Near the C-terminal end of the target, in a loop between two arginines and a glycine, sits a histidine that a binder can engage both through its backbone and through its aromatic ring. It belongs to UreE, a urease accessory protein from an unclassified Planococcus; proteins of this family deliver nickel to urease. The document reports computational predictions: structures and binding outcomes alike are calculated, and none comes from an assay.

Target, UreE: MIIEKVVTNIEEMDKTEIGKRHIEKVYLESAYLVKRIQRVKTDHGNELGIRLKEARDLVAGDVLFMDDKNMIVIDVLSDDLIVISPRSINEMGNIAHQLGNRHLPAQFEGDDMLVQYDYLVEELLQEMGIPFKREDRKVKKAFRHIGHSHE

The starting binder is an antibody Fv with a heavy and a light chain, numbered here sequentially along each chain: VH: EVQLVESGGGLVQPGGSLRLSCVASGLSLSGYEMSWVRQAPGKGLEWVSAIGPTGGSTYYSDSVKGRFTISRDSSMNTLYLQMDSLRVEDTAVYFCARGMGVISGGYYTFPDGFDYWGQGTLVTVSS VL: QSVVTQPPSVSAAPGQKVTISCSGGSFDDDGYSVSWYQQLPGTAPKLLIYDNNKRASGIPDRFSGSKSGTSATLDITGLQTGDEADYYCGTTDVSLMAYVFGGGTKLTVL

The predicted pose of the binder on its target:
Amino acid sequence: MIIEKVVTNIEEMDKTEIGKRHIEKVYLESAYLVKRIQRVKTDHGNELGIRLKEARDLVAGDVLFMDDKNMIVIDVLSDDLIVISPRSINEMGNIAHQLGNRHLPAQFEGDDMLVQYDYLVEELLQEMGIPFKREDRKVKKAFRHIGHSHE
Amino acid sequence: EVQLVESGGGLVQPGGSLRLSCVASGLSLSGYEMSWVRQAPGKGLEWVSAIGPTGGSTYYSDSVKGRFTISRDSSMNTLYLQMDSLRVEDTAVYFCARGMGVISGGYYTFPDGFDYWGQGTLVTVSS
Amino acid sequence: QSVVTQPPSVSAAPGQKVTISCSGGSFDDDGYSVSWYQQLPGTAPKLLIYDNNKRASGIPDRFSGSKSGTSATLDITGLQTGDEADYYCGTTDVSLMAYVFGGGTKLTVL
Repeated sequence: MIIEKVVTNIEEMDKTEIGKRHIEKVYLESAYLVKRIQRVKTDHGNELGIRLKEARDLVAGDVLFMDDKNMIVIDVLSDDLIVISPRSINEMGNIAHQLGNRHLPAQFEGDDMLVQYDYLVEELLQEMGIPFKREDRKVKKAFRHIGHSHE
Repeated sequence: EVQLVESGGGLVQPGGSLRLSCVASGLSLSGYEMSWVRQAPGKGLEWVSAIGPTGGSTYYSDSVKGRFTISRDSSMNTLYLQMDSLRVEDTAVYFCARGMGVISGGYYTFPDGFDYWGQGTLVTVSS
Repeated sequence: QSVVTQPPSVSAAPGQKVTISCSGGSFDDDGYSVSWYQQLPGTAPKLLIYDNNKRASGIPDRFSGSKSGTSATLDITGLQTGDEADYYCGTTDVSLMAYVFGGGTKLTVL
């Protein structure tokens, strides 16, 4: 089976419509959400081809297939994250600048900055004295790097 | 110094087992795909296996599927390859390779390429 | 059964240009990228080119890559004797859920 488009997202569905259907899951690494062309396996062992026609990323909860009785839904595996909780705008500015210079992608939730775990980032935060914690968390979107072709 | 260092290679009889390790120093493996790539004496490169950034997704070439198991330990910055039911055809230098990170603005397949390589560990399967 | 084909060998004199081709696999889709690797004798491979035409860090601009239609190429200009190596292209094969290397090209600098 080849999936060429996302049908809908589970968060856009009525809970009664979800409850009518058996849910088969595709567990993806968050980094694979950007892969327009890939083969995946479901939790029932079924293999699917994904070849999206539209230029978009996959998102957690995306429905790849749906009929009257069944649906196949993307579930994103947890990332090992550093959750950075700067105490001021000045601290946020400093750490965002430092990590940006290292080309590390980030996401933001409220006053927190999220990056994927990197022991060098952990060391930097300890040296700077900025509050952080390491935790597993499911993100909805991939962390994207900015590609560079020069040195 | 940035390095990937493989270990655990050696001489083994057909049907035997080996476990390879790859330890990174000066770079983190967390958040990156990791692969094993092998090269038989006098031959080209052959991709063997890959594991996703968190270890939840694993991939194998048809030549090793069912016999090899890739795993990782993100806290130990280490990649593993458990090789069971070894065959003479598995004789090769085994390289640890880090997949490139997710690149903005592109549609791409897995993986885009390998930016860091270890120096390899030799596995010899013979009777 | 995806086959990625490279010429087995190429040669040129120092200072000249060579082109190494890579064809087959899934190259005809815009979503596929090609990478290039250099392997000096007795050493591990080194990434030269990723995403068809982007140079890896520290790679001189006399190495360049391109992809068009069903083929990709690596160009090496200003050849040096130190460029004598095996060169591999690589790409993903979605039908196999695998990464695939070309068979390799031995470059001889005469």

In the starting model, the histidine, target His145, pairs backbone to backbone with heavy Val102 and Ser104 in the third heavy loop. The second heavy loop gathers around target Glu29, an acid in a loop beside the helix that carries Ala31, Tyr32 and Val34. The light chain covers the strand residues Ile37, Gln38 and Arg39, and light Asp29 forms a salt bridge with target Arg51. This design is the first parent.

The first step makes one edit in the third heavy loop, tyrosine 108 to aspartate. Computed binding is essentially unchanged, and the parent stays. Tyr108 packs on target Lys35 in the parent, whereas Asp108 only grazes neighbouring Arg36. An acid among basic residues is reasonable chemistry, but here it makes no firm contact, which may be why nothing is gained.

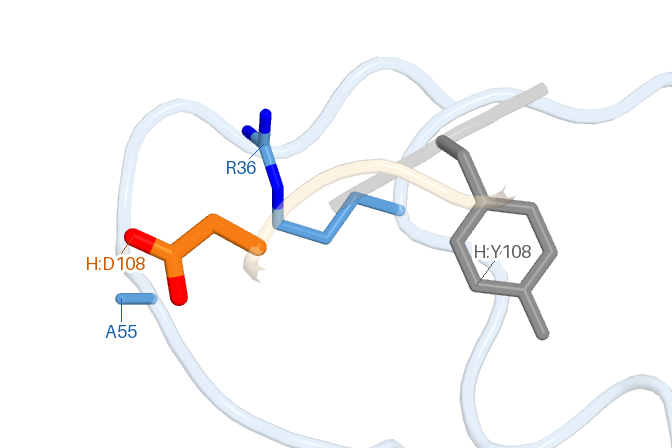
Heavy tyrosine 108 to aspartate near target Arg36 and Ala55, with the old side chain in gray, the new one in orange and the target's residues in blue. Throughout, dashed lines are the polar contacts of just the one model drawn; the text goes by what most predictions agree on, which may be fewer bonds.

The second step combines three heavy edits: serine 30 to threonine, glycine 52 to isoleucine and serine 57 to threonine. The variant is predicted to bind much more weakly, so the parent is kept. Before the edits, Ser30 packs on target Tyr117, Gly52 lies lightly against Glu29 and Tyr32, and the backbone of Ser57 hydrogen-bonds to Glu29. Afterwards the model settles on no reliable arrangement, so there are no new contacts to read. Isoleucine adds the most bulk, but the three edits cannot be told apart.

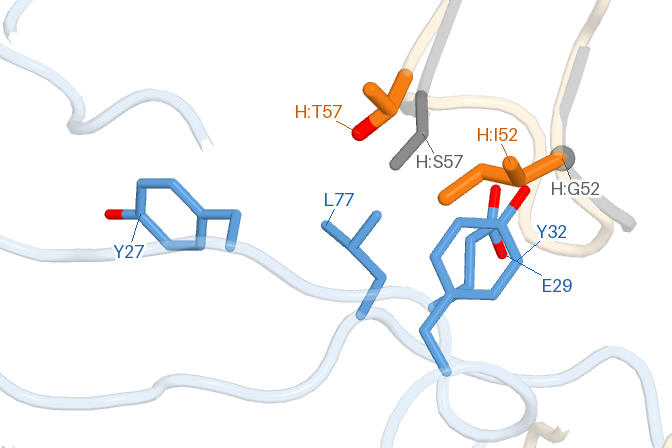
Heavy serine 57 to threonine and glycine 52 to isoleucine beside target Tyr27, Glu29, Tyr32 and Leu77.

In the third step the edit is on the light chain, methionine 97 to tyrosine, in its third loop. The modelled interaction gets much weaker, and the parent is retained. Met97 packs on target Arg39, a strand residue. With tyrosine the predicted placement of the binder becomes unreliable, so its contacts cannot be compared. A stiff aromatic ring may fit less easily here than methionine's flexible chain.

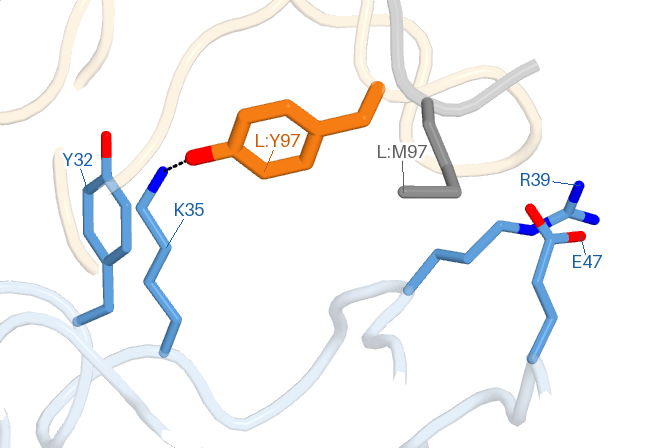
Light methionine 97 to tyrosine near target Tyr32, Lys35, Arg39 and Glu47.

The fourth step edits the second heavy loop, proline 53 to tyrosine. This is predicted to impair binding severely, and the parent does not change. Pro53 is a compact side chain resting on target Glu29 and Tyr32. The tyrosine variant has no dependable modelled pose, so the cause cannot be seen directly; the much larger side chain is probably too big for this close-packed spot.

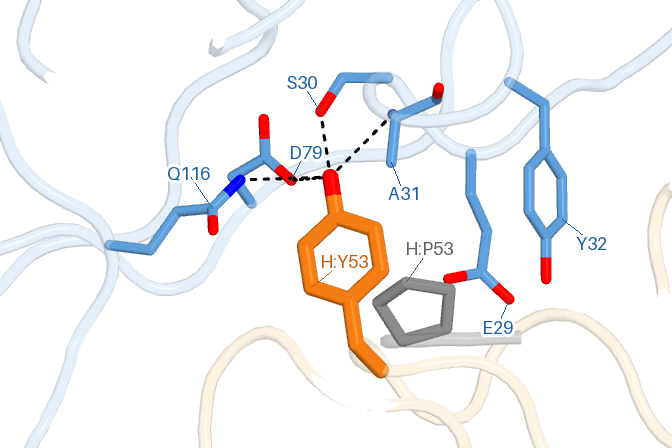
Heavy proline 53 to tyrosine near target Glu29, Ser30, Ala31, Tyr32, Asp79 and Gln116.

The fifth step is a single edit in the third heavy loop, valine 102 to proline. Computed binding goes up, and the variant becomes the new parent. Both residues pack on target Ala31 and Val34, and both keep the backbone pairing with His145. Valine also touches Arg144, while proline packs on His145 instead. The contacts are so alike that they explain little; proline's more rigid backbone may help hold the loop in its binding shape.

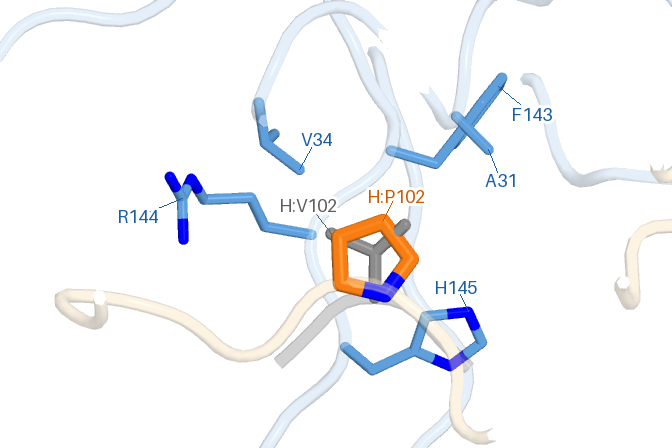
Heavy valine 102 to proline near target Ala31, Val34, Phe143, Arg144 and His145.

Two residues along, the sixth step takes serine 104 to aspartate. There is no real change in predicted binding, and the parent carries on. In this comparison Ser104 sits only lightly against target Arg144 and His145, and Asp104 is equally light against Arg144 and Gly147. Opposite charges could attract here, yet no salt bridge to Arg144 forms in the model, perhaps because the acid is too short to reach well.

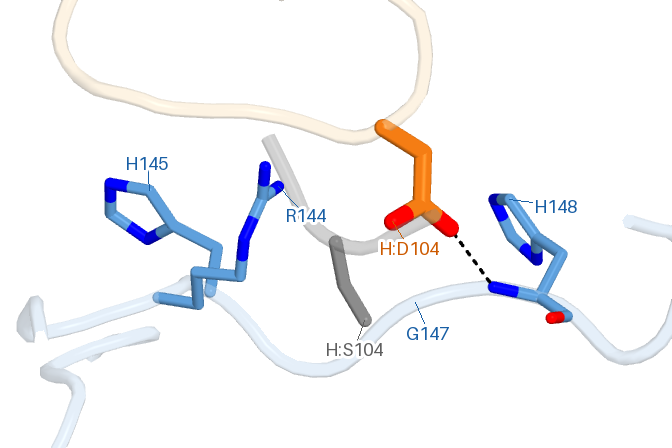
Heavy serine 104 to aspartate near target Arg144, His145, Gly147 and His148.

The seventh step brings together three heavy edits: threonine 54 to serine, serine 57 to threonine and tyrosine 108 to aspartate. The trio is predicted to bind more tightly and is carried forward as the parent. Ser54 keeps both hydrogen bonds to target Glu29, one from its backbone and one from its side chain. Thr57 keeps its backbone hydrogen bond to Glu29 and adds packing on Glu29 and Tyr32, as its extra methyl group would allow. Asp108 has no lasting contact. Elsewhere, heavy Gly31 and Tyr32 gain hydrogen bonds to His145, while the one from heavy Gly26 to Tyr119 is lost. The gain belongs to the set, not to any one edit.

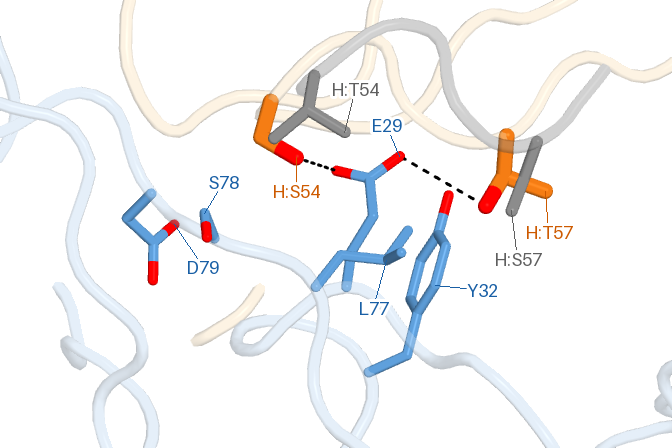
Heavy threonine 54 to serine and serine 57 to threonine near target Glu29, Tyr32, Leu77, Ser78 and Asp79.

The eighth step pairs two heavy edits, serine 104 to asparagine and threonine 109 to tyrosine, with light aspartate 28 to glutamine. Computed binding goes down, and the parent holds. In the parent, the side chain of Ser104 hydrogen-bonds to the backbone of His145. Asn104 loses that bond, though it packs on Arg144 and keeps the backbone pairing. Thr109 packs on Arg144, but Tyr109 only brushes it and Val34. Light residue 28 has no steady contact in either form. The weakened polar contact and poorer packing fit the decline, without showing which edit matters most.

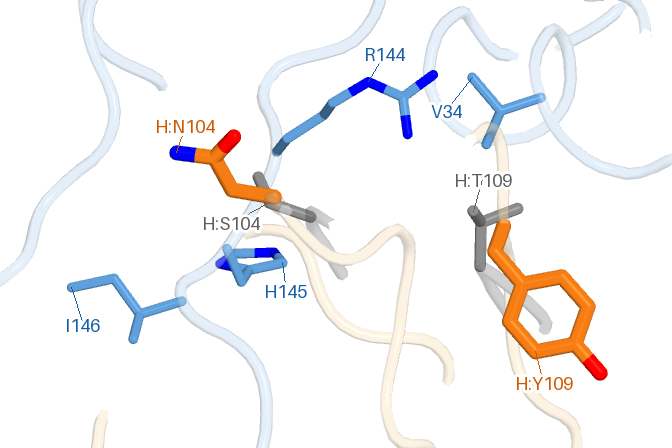
Heavy serine 104 to asparagine and threonine 109 to tyrosine near target Val34, Arg144, His145 and Ile146.

The ninth step makes three heavy edits: serine 28 to arginine, proline 53 to asparagine and serine 104 to leucine. The modelled interaction becomes far weaker, so the parent is unchanged. Ser28 hydrogen-bonds to target Asp118, but Arg28 finds no steady partner despite its opposite charge. Asn53 does form hydrogen bonds to Glu29 and Tyr32. Leu104 packs on His145 but gives up the hydrogen bonds made by serine. The whole binder also sits differently, so local gains at Glu29 do not rescue the variant, and blame cannot be divided among the edits.

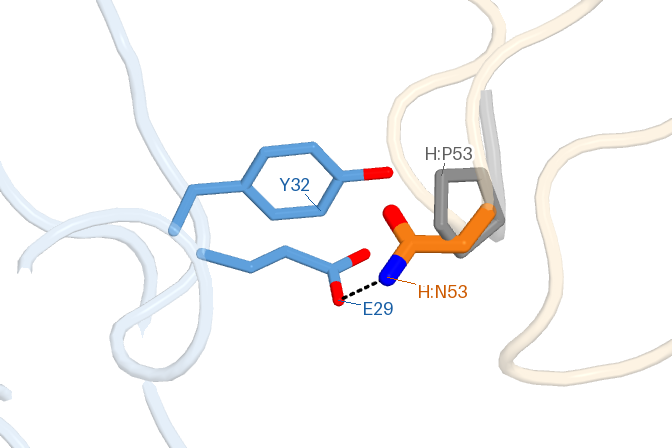
Heavy proline 53 to asparagine near target Glu29 and Tyr32, with the old binder laid onto the new pose.

The tenth step edits one position, heavy serine 104 to glutamine. It is predicted to improve binding, and this variant is the next parent. Gln104 keeps the backbone pairing with His145 and packs on target Arg144 and Ile146, in place of serine's side-chain hydrogen bond to the backbone of His145. Its longer, still polar side chain probably covers this stretch better. Nearby, heavy Asp108 now forms a salt bridge with Arg36, and heavy Tyr107 packs on Arg56.

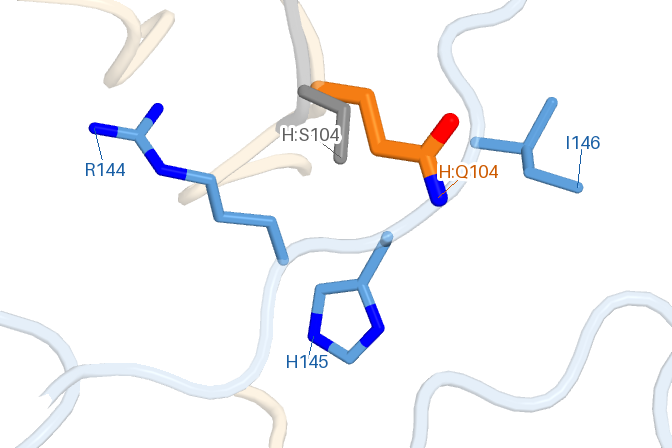
Heavy serine 104 to glutamine near target Arg144, His145 and Ile146.

The eleventh step joins heavy glycine 101 to glutamate and aspartate 108 to arginine with light valine 94 to leucine. The result is predicted to bind far more weakly, and the parent remains. Asp108 has a salt bridge with target Arg36; Arg108 only skims Val34, and like charges would be expected to repel at Arg36. Glu101 finds no steady contact, while light Leu94 still packs on Gln38 and adds Ile37. The pose shifts, and heavy Gly31 and Tyr32 lose their hydrogen bonds to His145. The charge reversal is a plausible contributor, but it is not isolated.

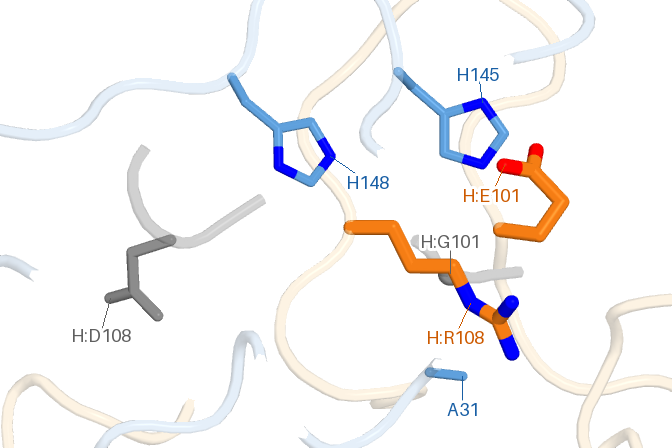
Heavy aspartate 108 to arginine and glycine 101 to glutamate near target Ala31, His145 and His148, with the old binder laid onto the new pose.

The twelfth step edits the second heavy loop alone, serine 54 to glycine. Computed binding goes down, and the parent is kept. The backbone hydrogen bond to target Glu29 survives, but the one from the serine side chain goes, since glycine has no side chain to make it. Heavy Thr57 gains a hydrogen bond to Glu29, yet Pro53 no longer packs there. Losing a polar group beside an acid is the likeliest reason for the drop.

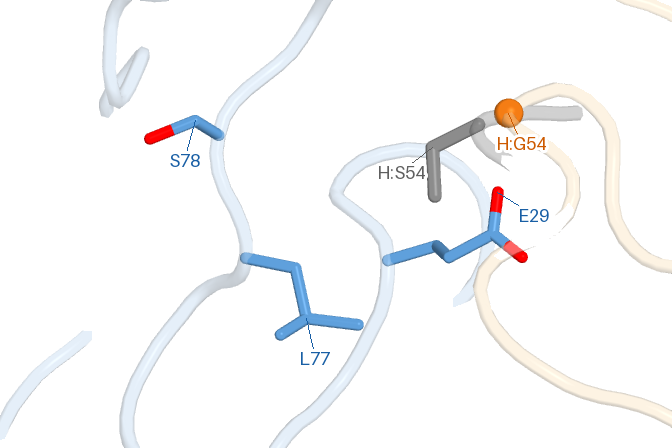
Heavy serine 54 to glycine near target Glu29, Leu77 and Ser78.

For the thirteenth step, the edit is heavy isoleucine 103 to phenylalanine. Predicted binding is impaired by a wide margin, and the parent stands. Ile103 packs on target Gly147 while its backbone hydrogen-bonds to Arg144. Phe103 keeps the backbone bond but loses the packing. The pose shifts too, costing heavy Tyr32 its hydrogen bond to His145 and Gln104 its packing on Arg144. The larger ring probably does not fit against this part of the tail.

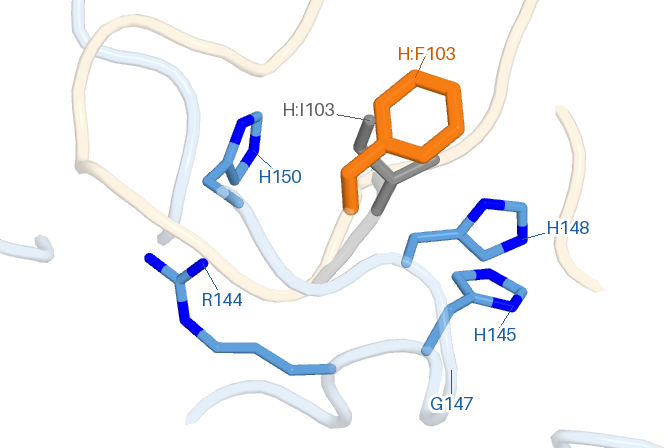
Heavy isoleucine 103 to phenylalanine near target Arg144, His145, Gly147, His148 and His150.

The fourteenth step makes two heavy edits, proline 102 to valine and glutamine 104 to aspartate, and one light edit, glycine 31 to valine. The modelled interaction gets much weaker, and the parent is not replaced. Val102 and Asp104 both keep the backbone pairing with His145, and Asp104 still packs on Arg144 and Ile146. Light Val31 loses the slight contact glycine had with Ile37 and Arg51. Heavy Gly31 and Tyr32 also lose their hydrogen bonds to His145, which may account for part of the fall. The edits cannot be separated.

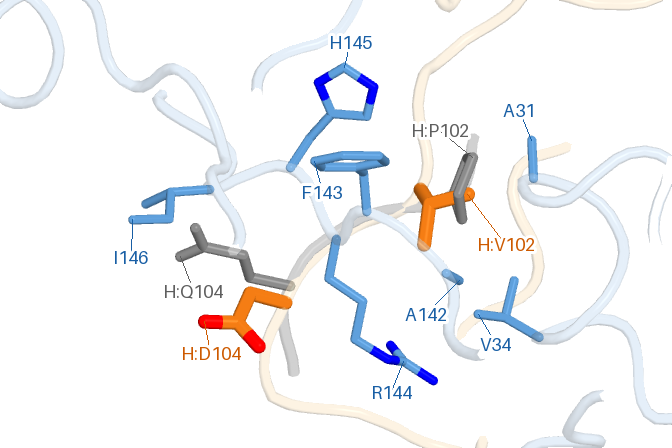
Heavy proline 102 to valine and glutamine 104 to aspartate near target Ala31, Val34, Ala142, Phe143, Arg144, His145 and Ile146.

The fifteenth step places light methionine 97 to tyrosine in the current parent. This is predicted to bind more weakly, and the parent is unaltered. Here the pose can be read, and tyrosine packs on target Arg39 just as methionine does. The listed contacts therefore do not explain the decline, though a poorer fit of the rigid ring remains possible.

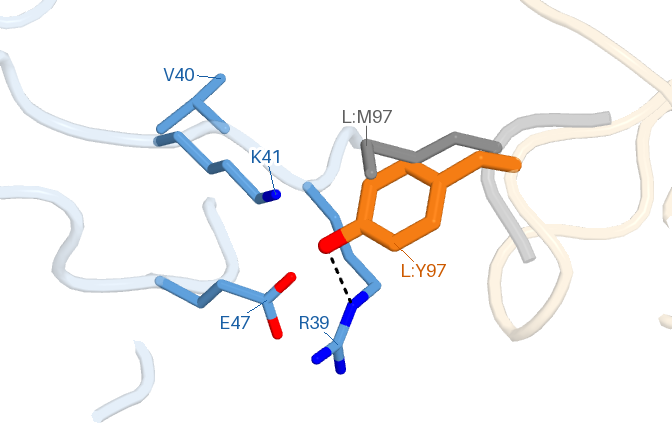
Light methionine 97 to tyrosine near target Arg39, Val40, Lys41 and Glu47.

The sixteenth step takes heavy aspartate 108 to tyrosine. Computed binding goes down, and the parent is retained. Asp108 has a salt bridge with target Arg36 and a side-chain hydrogen bond to its backbone; Tyr108 only skims Val34, Arg36 and Ile37. Other contacts go as well, including the packing of heavy Ile103 on Gly147. Losing the negative charge beside Arg36 is the simplest explanation.

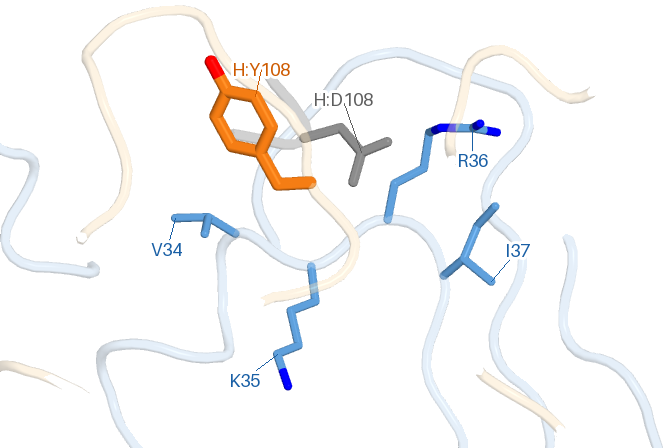
Heavy aspartate 108 to tyrosine near target Val34, Lys35, Arg36 and Ile37.

The best design is the variant from the tenth step. It differs from the start by five heavy edits (threonine 54 to serine, serine 57 to threonine, valine 102 to proline, serine 104 to glutamine and tyrosine 108 to aspartate), with the light chain untouched, and is predicted to bind far more tightly than the start.

Final design: VH: EVQLVESGGGLVQPGGSLRLSCVASGLSLSGYEMSWVRQAPGKGLEWVSAIGPSGGTTYYSDSVKGRFTISRDSSMNTLYLQMDSLRVEDTAVYFCARGMGPIQGGYDTFPDGFDYWGQGTLVTVSS VL: QSVVTQPPSVSAAPGQKVTISCSGGSFDDDGYSVSWYQQLPGTAPKLLIYDNNKRASGIPDRFSGSKSGTSATLDITGLQTGDEADYYCGTTDVSLMAYVFGGGTKLTVL

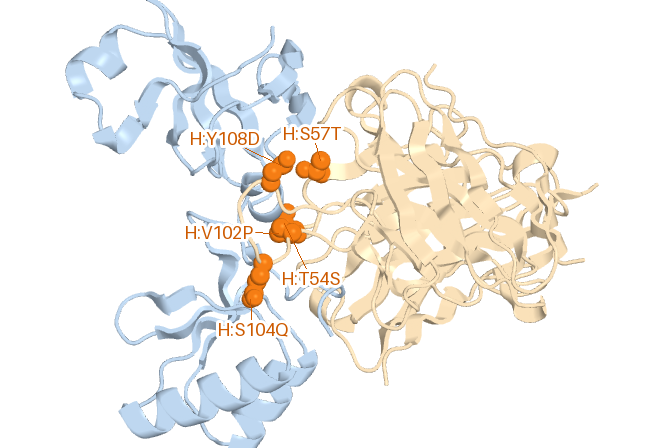
The whole final complex, with the target in pale blue, the binder in pale orange and the side chains that differ from the start as orange spheres.

The predictions favor a binder that grips this target at three places. At Glu29, the second heavy loop needs small, polar side chains and free backbone: serine at 54 is better than glycine, and compact proline at 53 is far better than tyrosine. Threonine at 57 appears in both a stronger and a much weaker combination, so its own value is open.

Along Arg144 to Gly147, the third heavy loop carries much of the interface. Proline is favored over valine at 102, and isoleucine over phenylalanine at 103. At 104, glutamine, long and polar, improves on serine, while aspartate alone brings no gain; asparagine and leucine appear only in weaker combinations. Hydrogen bonds from heavy Gly31 and Tyr32 to His145 accompany the better designs and seem worth preserving.

At Arg36, an acid at heavy 108 suits the basic surface, but its value depends on context: it changes nothing in the starting design and matters once its salt bridge forms. Arginine there occurs only in a much weaker combination, in keeping with charge repulsion. On the light chain, flexible methionine at 97 is favored over tyrosine against Arg39 in both designs tested. What to avoid, above all, is bulk in the tight spots at heavy 53 and 103, and edits that disturb the pose around His145.